Researcher: The target is a PIN domain-containing protein from the Rhizobium/Agrobacterium group: MSHLPFLDTNIFIYAFLDDERSSKAQEIVSKPYVTSVQAFNEFASVVRRKWPQKWGEIRRSLDGLRRMAVTVVELDVQLNASAVDLVDKYNFAFYDALMVAAALEAESTVFLSEDMHDGLTVDGRMKIVNPFTARLHA

The starting nanobody, numbered sequentially along its chain, is: EVQLVESGGGVVQPGGSLRLSCAASGFTVGDDFMAWYRQAAGIERELIASIAIDGEIYYVDSVKGRFTISRDNSENTMYLQMNSLRAEDTGLYYCARLDIGRYLELYWGQGTLVTVSS

In silico complex, binder last:
Amino acid sequence: MSHLPFLDTNIFIYAFLDDERSSKAQEIVSKPYVTSVQAFNEFASVVRRKWPQKWGEIRRSLDGLRRMAVTVVELDVQLNASAVDLVDKYNFAFYDALMVAAALEAESTVFLSEDMHDGLTVDGRMKIVNPFTARLHA
Amino acid sequence: EVQLVESGGGVVQPGGSLRLSCAASGFTVGDDFMAWYRQAAGIERELIASIAIDGEIYYVDSVKGRFTISRDNSENTMYLQMNSLRAEDTGLYYCARLDIGRYLELYWGQGTLVTVSS
């Protein structure tokens, strides 16, 4: 289905920040990707709480991010059940499992996240990759 | 001020060709993510082709092999060559620029209408 990367919430958050990781995250979100509506829910919540952004500004950011996505996986009962199975199998935090379940539903082979097990292969078909741990040489 | 002006739309028969242009001002086309979106009746704008700042190109499956995105930095213009047009390609075509600055905002042109009818 998709050779495009699935993006976890922290990628979007780092694209919004102004630090060293922001440049890499901005590169990633400036190309088409796959994600879940859950990532946008979490983005809105974090951005609203950490920065005094008005909802109108948050809406514009979400509109841009949504339109860059080739696929936005919706949340439903089957995805919830799949997340429970993943927690039981891999000991993920629950919302991380929900995101992984969404990526598997989208048939993604690469899941980009900063704060999960870099290098882990899920169900033999999707690799979790931390794009910020790439070795940087001067 | 950032401006995007689309042109080249029109009425064409199935199997025909059109070339769309997006003239940009207020930024350099080669410095940002640029894309073409299509809005057909009853649906939201869809990403159909894009060119990243590093030159990486994406096409949605329904246009791959028929459409070609390109840019001419000396004219500050992006193009969409559309060949083998089908009735389902009818819609309003927008060029878009993602400003990867602080807030990740999309900028849009006014759109140019493409009608494919027999």

Modeller: All structures and binding effects here are model predictions, so experiments might show something different.

Researcher: In the binder's CDR3, L106 rests against target G64 and R67. Is L106Y a gain-of-affinity substitution?

Modeller: No, predicted affinity is about unchanged, so the starting design remains the incumbent. Tyrosine touches the same pair, suggesting that a ring can stand in for leucine. Elsewhere, binder E44 gains a salt bridge to target R66, while binder E105 loses one to target R60.

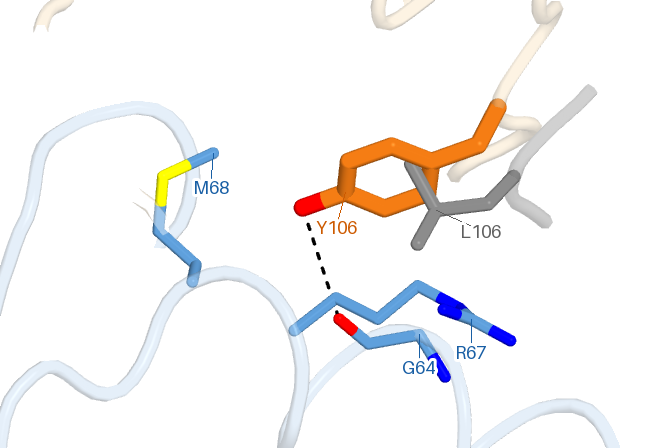
L106Y is shown with the old side chain gray, the new one orange, and target G64, R67 and M68 blue. Here and below, any dashes link polar atoms that lie close in one sampled model; the discussion ignores those that don't recur across predictions.

Researcher: CDR3's L104 touches target A15 and L65. Should I prioritize L104F?

Modeller: Yes, predicted binding rises, and this mutant becomes the incumbent. Phenylalanine keeps both contacts and adds target F16 and V29, probably filling this hydrophobic patch more completely.

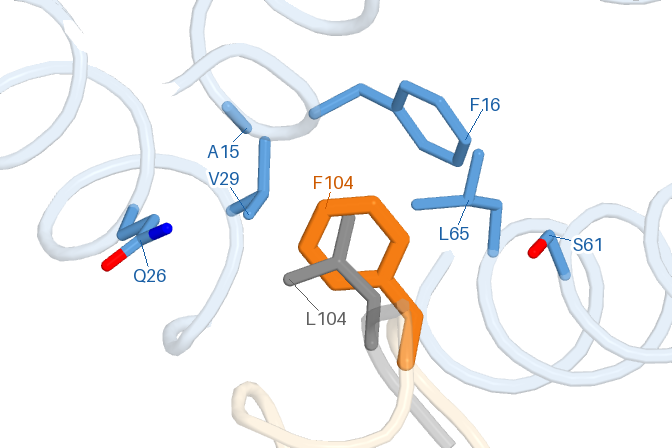
L104F is shown with target A15, F16, V29 and L65.

Researcher: CDR2's Y58 lies against target L4, P32 and V70. Is Y58N predicted to be the better binder?

Modeller: No, it is predicted far worse, with no reliable bound arrangement. Asparagine is probably too short and polar to cover those nonpolar loop residues.

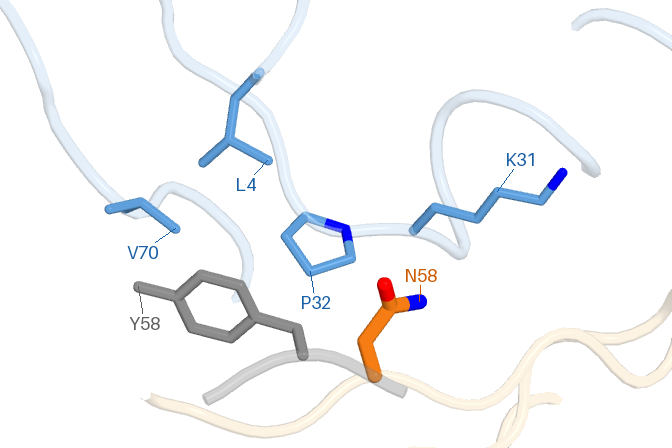
Y58N is shown with target L4, P32 and V70.

Researcher: CDR3's Y103 touches target F16 and makes a backbone hydrogen bond to target S61. How does Y103G look for binding?

Modeller: Unremarkable, with predicted binding about unchanged, so the incumbent stays. Glycine loses the F16 contact but keeps the hydrogen bond, which needs no side chain. The ring seems dispensable.

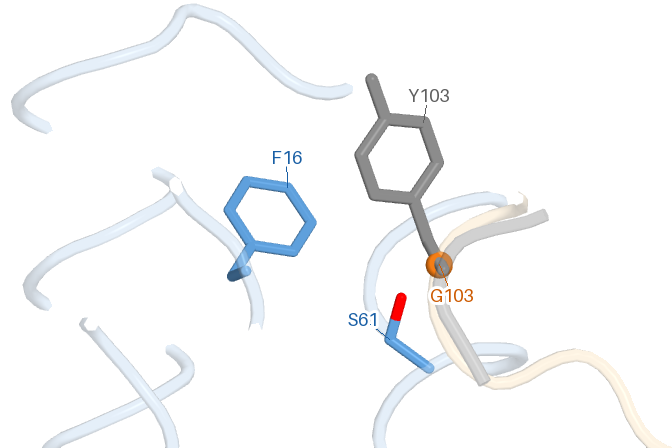
Y103G is shown with target F16 and S61.

Researcher: CDR1's F33 covers target S30, K31, P32 and M68. What would you expect F33L to do to binding strength?

Modeller: Probably nothing, and it is not carried forward. Leucine reaches only S30 and M68, which suggests that covering those two is enough here.

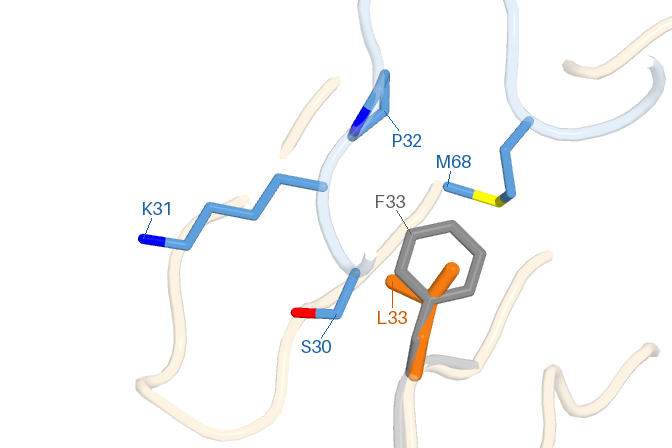
F33L is shown with target S30, K31, P32 and M68.

Researcher: In the incumbent, L106 leans on target R67. Is L106D an upgrade?

Modeller: No, a large predicted downgrade, and the binder cannot be placed with confidence. Although its charge complements arginine, aspartate probably offers too little nonpolar surface to replace leucine and is costly to strip of water.

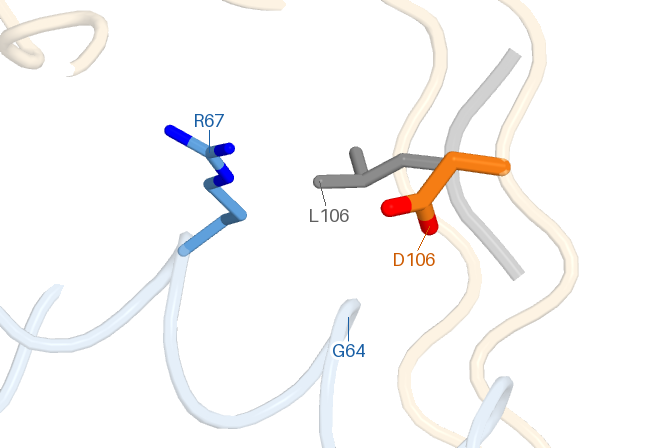
L106D is laid onto the earlier design's pose beside target G64 and R67.

Researcher: Is L106E, at that same contact with target R67, a gain-of-affinity substitution?

Modeller: No, it reduces predicted affinity. Glutamate does form a salt bridge with R67, but binder Y37 stops packing against that arginine, and binder Y103 loses its hydrogen bond to target S61. The charge pair apparently cannot make up for the packing that leucine or tyrosine supplies.

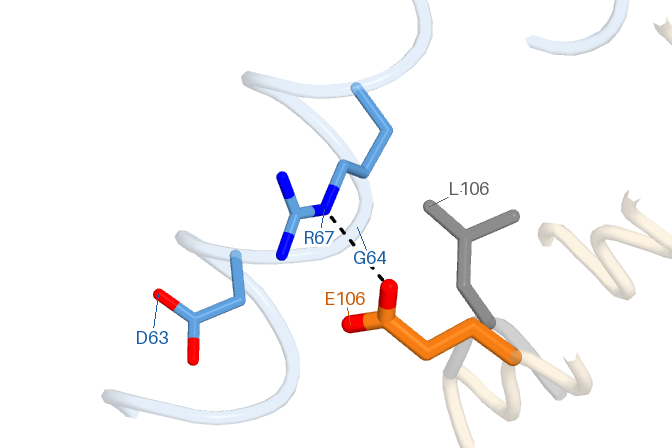
L106E is shown with target D63, G64 and R67.

Researcher: CDR3's I100 contacts Q26 and S30 on a target helix. Should I prioritize I100H?

Modeller: Yes, computed binding rises, making this the incumbent. Histidine itself holds no lasting contact with the target, so its contacts don't explain the gain. The loop may settle differently: binder F104 now also reaches target S61 and G64, and binder Y103 meets target R60 while losing its bond to S61.

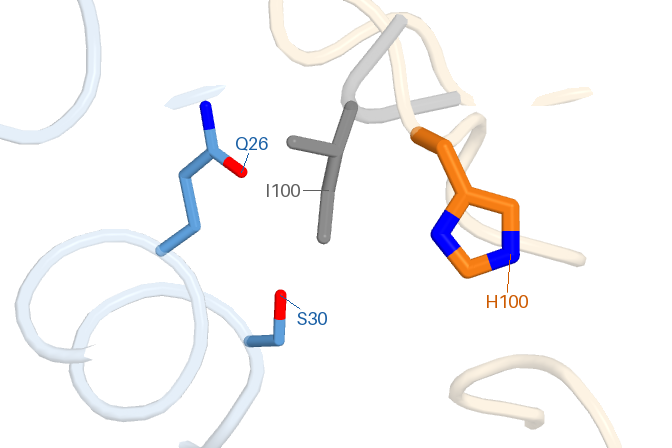
I100H is shown with target Q26 and S30.

Researcher: Binder Y58 covers target L4, P32 and V70. Binder R102 touches target F16 and hydrogen-bonds to its backbone, and binder E105 forms a salt bridge with target R60. Is the Y58L, R102Y, E105W mutant predicted to be the better binder?

Modeller: No, predicted far worse. L58 misses target V70, Y102 switches to target D18, and W105 trades the salt bridge for contacts with target E57, R60 and S61. Any of the lost interactions could matter, but the mutations' effects cannot be separated.

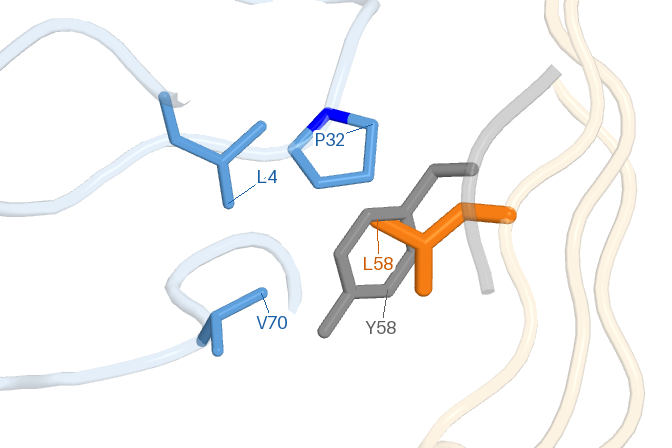
Y58L is shown with target L4, P32 and V70.

Researcher: In CDR3, L98 touches target S30, F104 fills the patch around target F16, V29 and L65, and L106 meets target R67. How do L98P, F104M and L106D look together?

Modeller: Poor; predicted binding deteriorates sharply, and no dependable complex emerges. L106D is very damaging alone and may be enough to explain this, leaving the effects of the other two unknown.

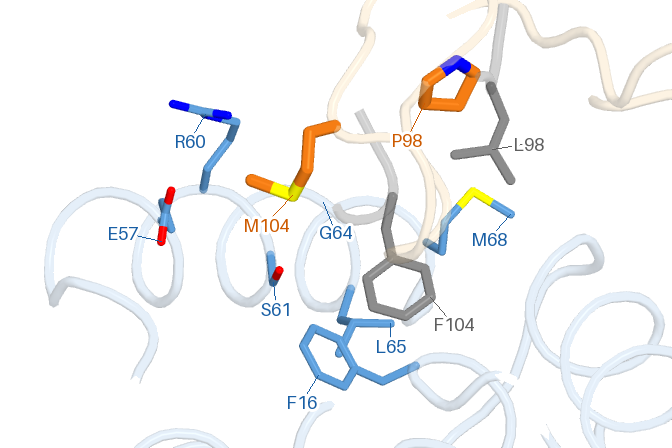
F104M and L98P are laid onto the earlier design's pose near target F16, S61, L65 and M68.

Researcher: CDR2's E56 forms a salt bridge with target K31, binder H100 has no steady partner, and binder Y103 now touches target E57 and R60 and hydrogen-bonds to target Q53. What would you expect E56D, H100V and Y103P together to do to binding?

Modeller: Probably strengthen it, according to the prediction, so all three enter the incumbent. D56 keeps the salt bridge, V100 touches target Q26, and P103 sits against target R60 and S61. Binder F104 loses target A15 but gains target M68 and a backbone hydrogen bond to S61. Proline may steady the loop, though no single mutation can take the credit.

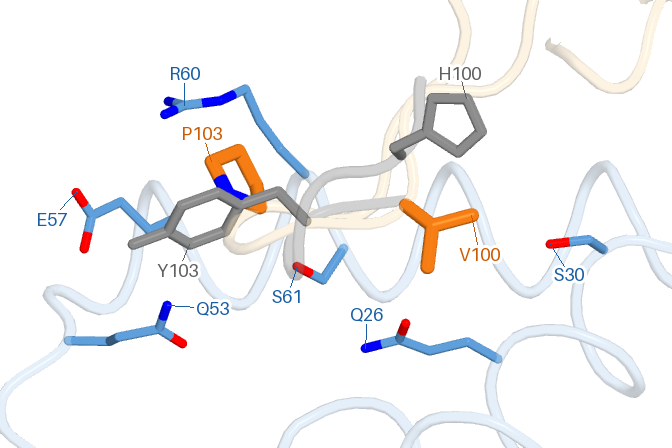
Y103P and H100V are shown with target Q26, S30, R60 and S61.

Researcher: Binder Y58 still lies across target L4, P32 and V70. Is Y58Q an upgrade?

Modeller: No, a large predicted downgrade, without a trustworthy binding orientation. Glutamine is longer than asparagine yet fares similarly, suggesting that an amide cannot replace the ring's broad nonpolar face.

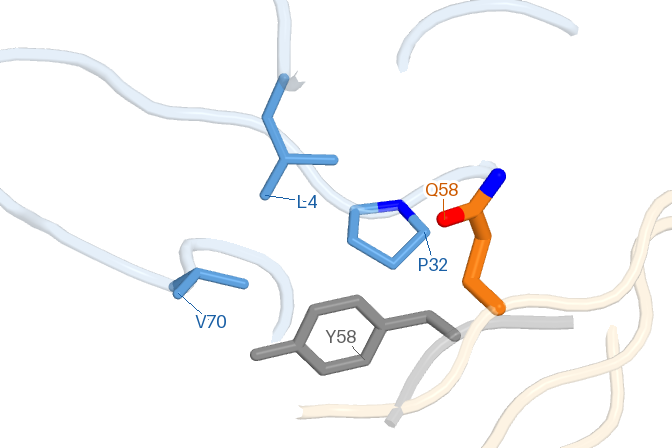
Y58Q is shown with target L4, P32 and V70.

Researcher: Besides Y58 on that patch, binder F33 covers target S30, K31, P32 and M68, and CDR2's A52 touches K31. Is F33Y with A52V and Y58F a gain-of-affinity combination?

Modeller: No, it greatly reduces predicted affinity, and the complex is too uncertain for contacts to explain why. Each mutation is conservative, but all adjoin the target's K31 and P32 loop, where added bulk or altered hydroxyl groups might be hard to accommodate. None can be blamed individually.

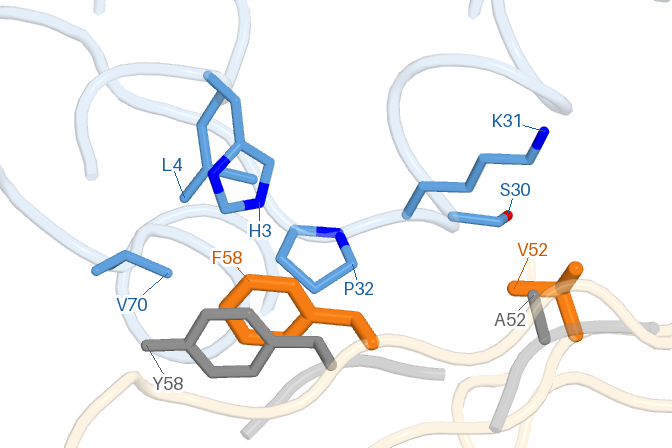
Y58F and A52V are shown with target L4, K31, P32 and V70.

Researcher: Binder L98 now sits against target S30 and M68. Should I prioritize L98Y?

Modeller: No, deprioritize it; predicted binding falls steeply. Tyrosine keeps both contacts and adds target G64, but binder F104 gives up target V29, G64 and M68 for target A15 and F43. The larger side chain probably pushes F104 out of its favored position.

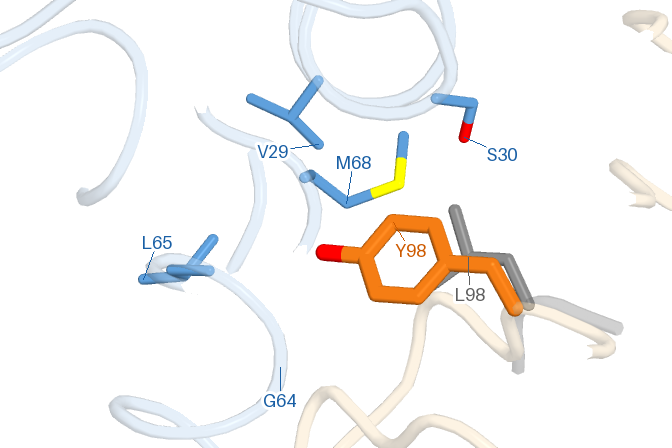
L98Y is shown with target V29, S30, G64 and M68.

Researcher: Starting from that same leucine on target S30 and M68, is L98F predicted to be the better binder?

Modeller: No, predicted worse, though by less than L98Y. Phenylalanine also reaches target G64, and binder F104 changes partners in the same way. That points to ring bulk as the shared problem, with tyrosine's hydroxyl perhaps adding a further cost.

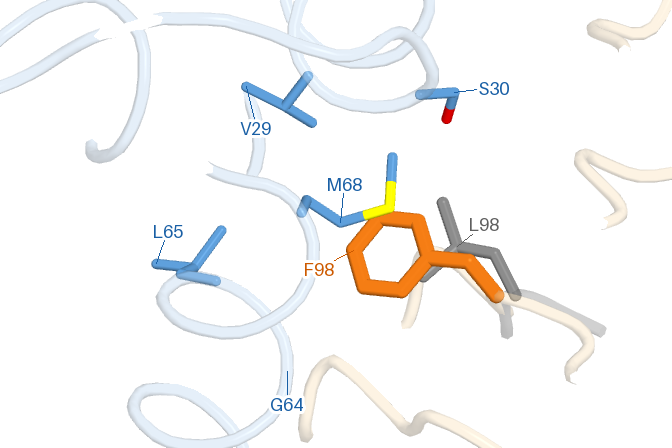
L98F is shown with target V29, S30, G64 and M68.

Researcher: Which design is best overall?

Modeller: The incumbent carrying E56D, I100V, Y103P and L104F relative to the start. It has a confidently modelled interface and is predicted to bind far better than the starting nanobody: EVQLVESGGGVVQPGGSLRLSCAASGFTVGDDFMAWYRQAAGIERELIASIAIDGDIYYVDSVKGRFTISRDNSENTMYLQMNSLRAEDTGLYYCARLDVGRPFELYWGQGTLVTVSS

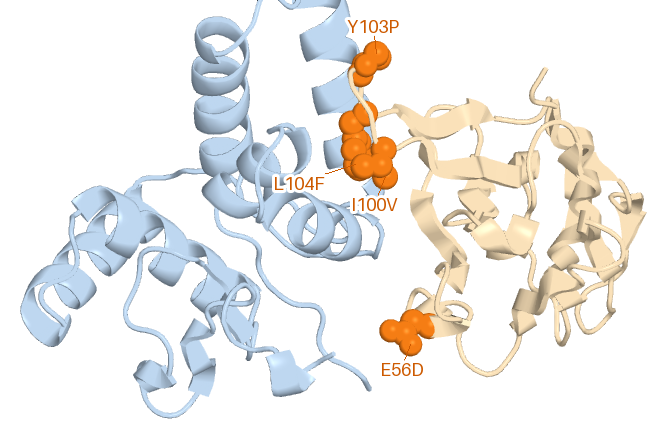
The whole final complex shows the target in pale blue and the binder in pale orange, with side chains that differ from the start as orange spheres.

Researcher: What does this target want from a binder?

Modeller: The predictions favor aromatic anchors: phenylalanine at binder 104 among target F16, V29, L65 and M68, and tyrosine at binder 58 across target L4, P32 and V70. They favor leucine at 98, apparently leaving F104 room, and leucine or tyrosine at 106 against target R67, which framework Y37 and W108 also contact.

The best design keeps salt bridges from binder D54 and D56 to target K31 and from binder E105 to target R60, plus binder R102's hold on target F16, though no mutant isolates their value. Binder positions 100 and 103 accept varied side chains, and 33 tolerates leucine. The predictions argue against amides at 58, aromatic rings at 98 and acids at 106, even with an arginine there to pair with.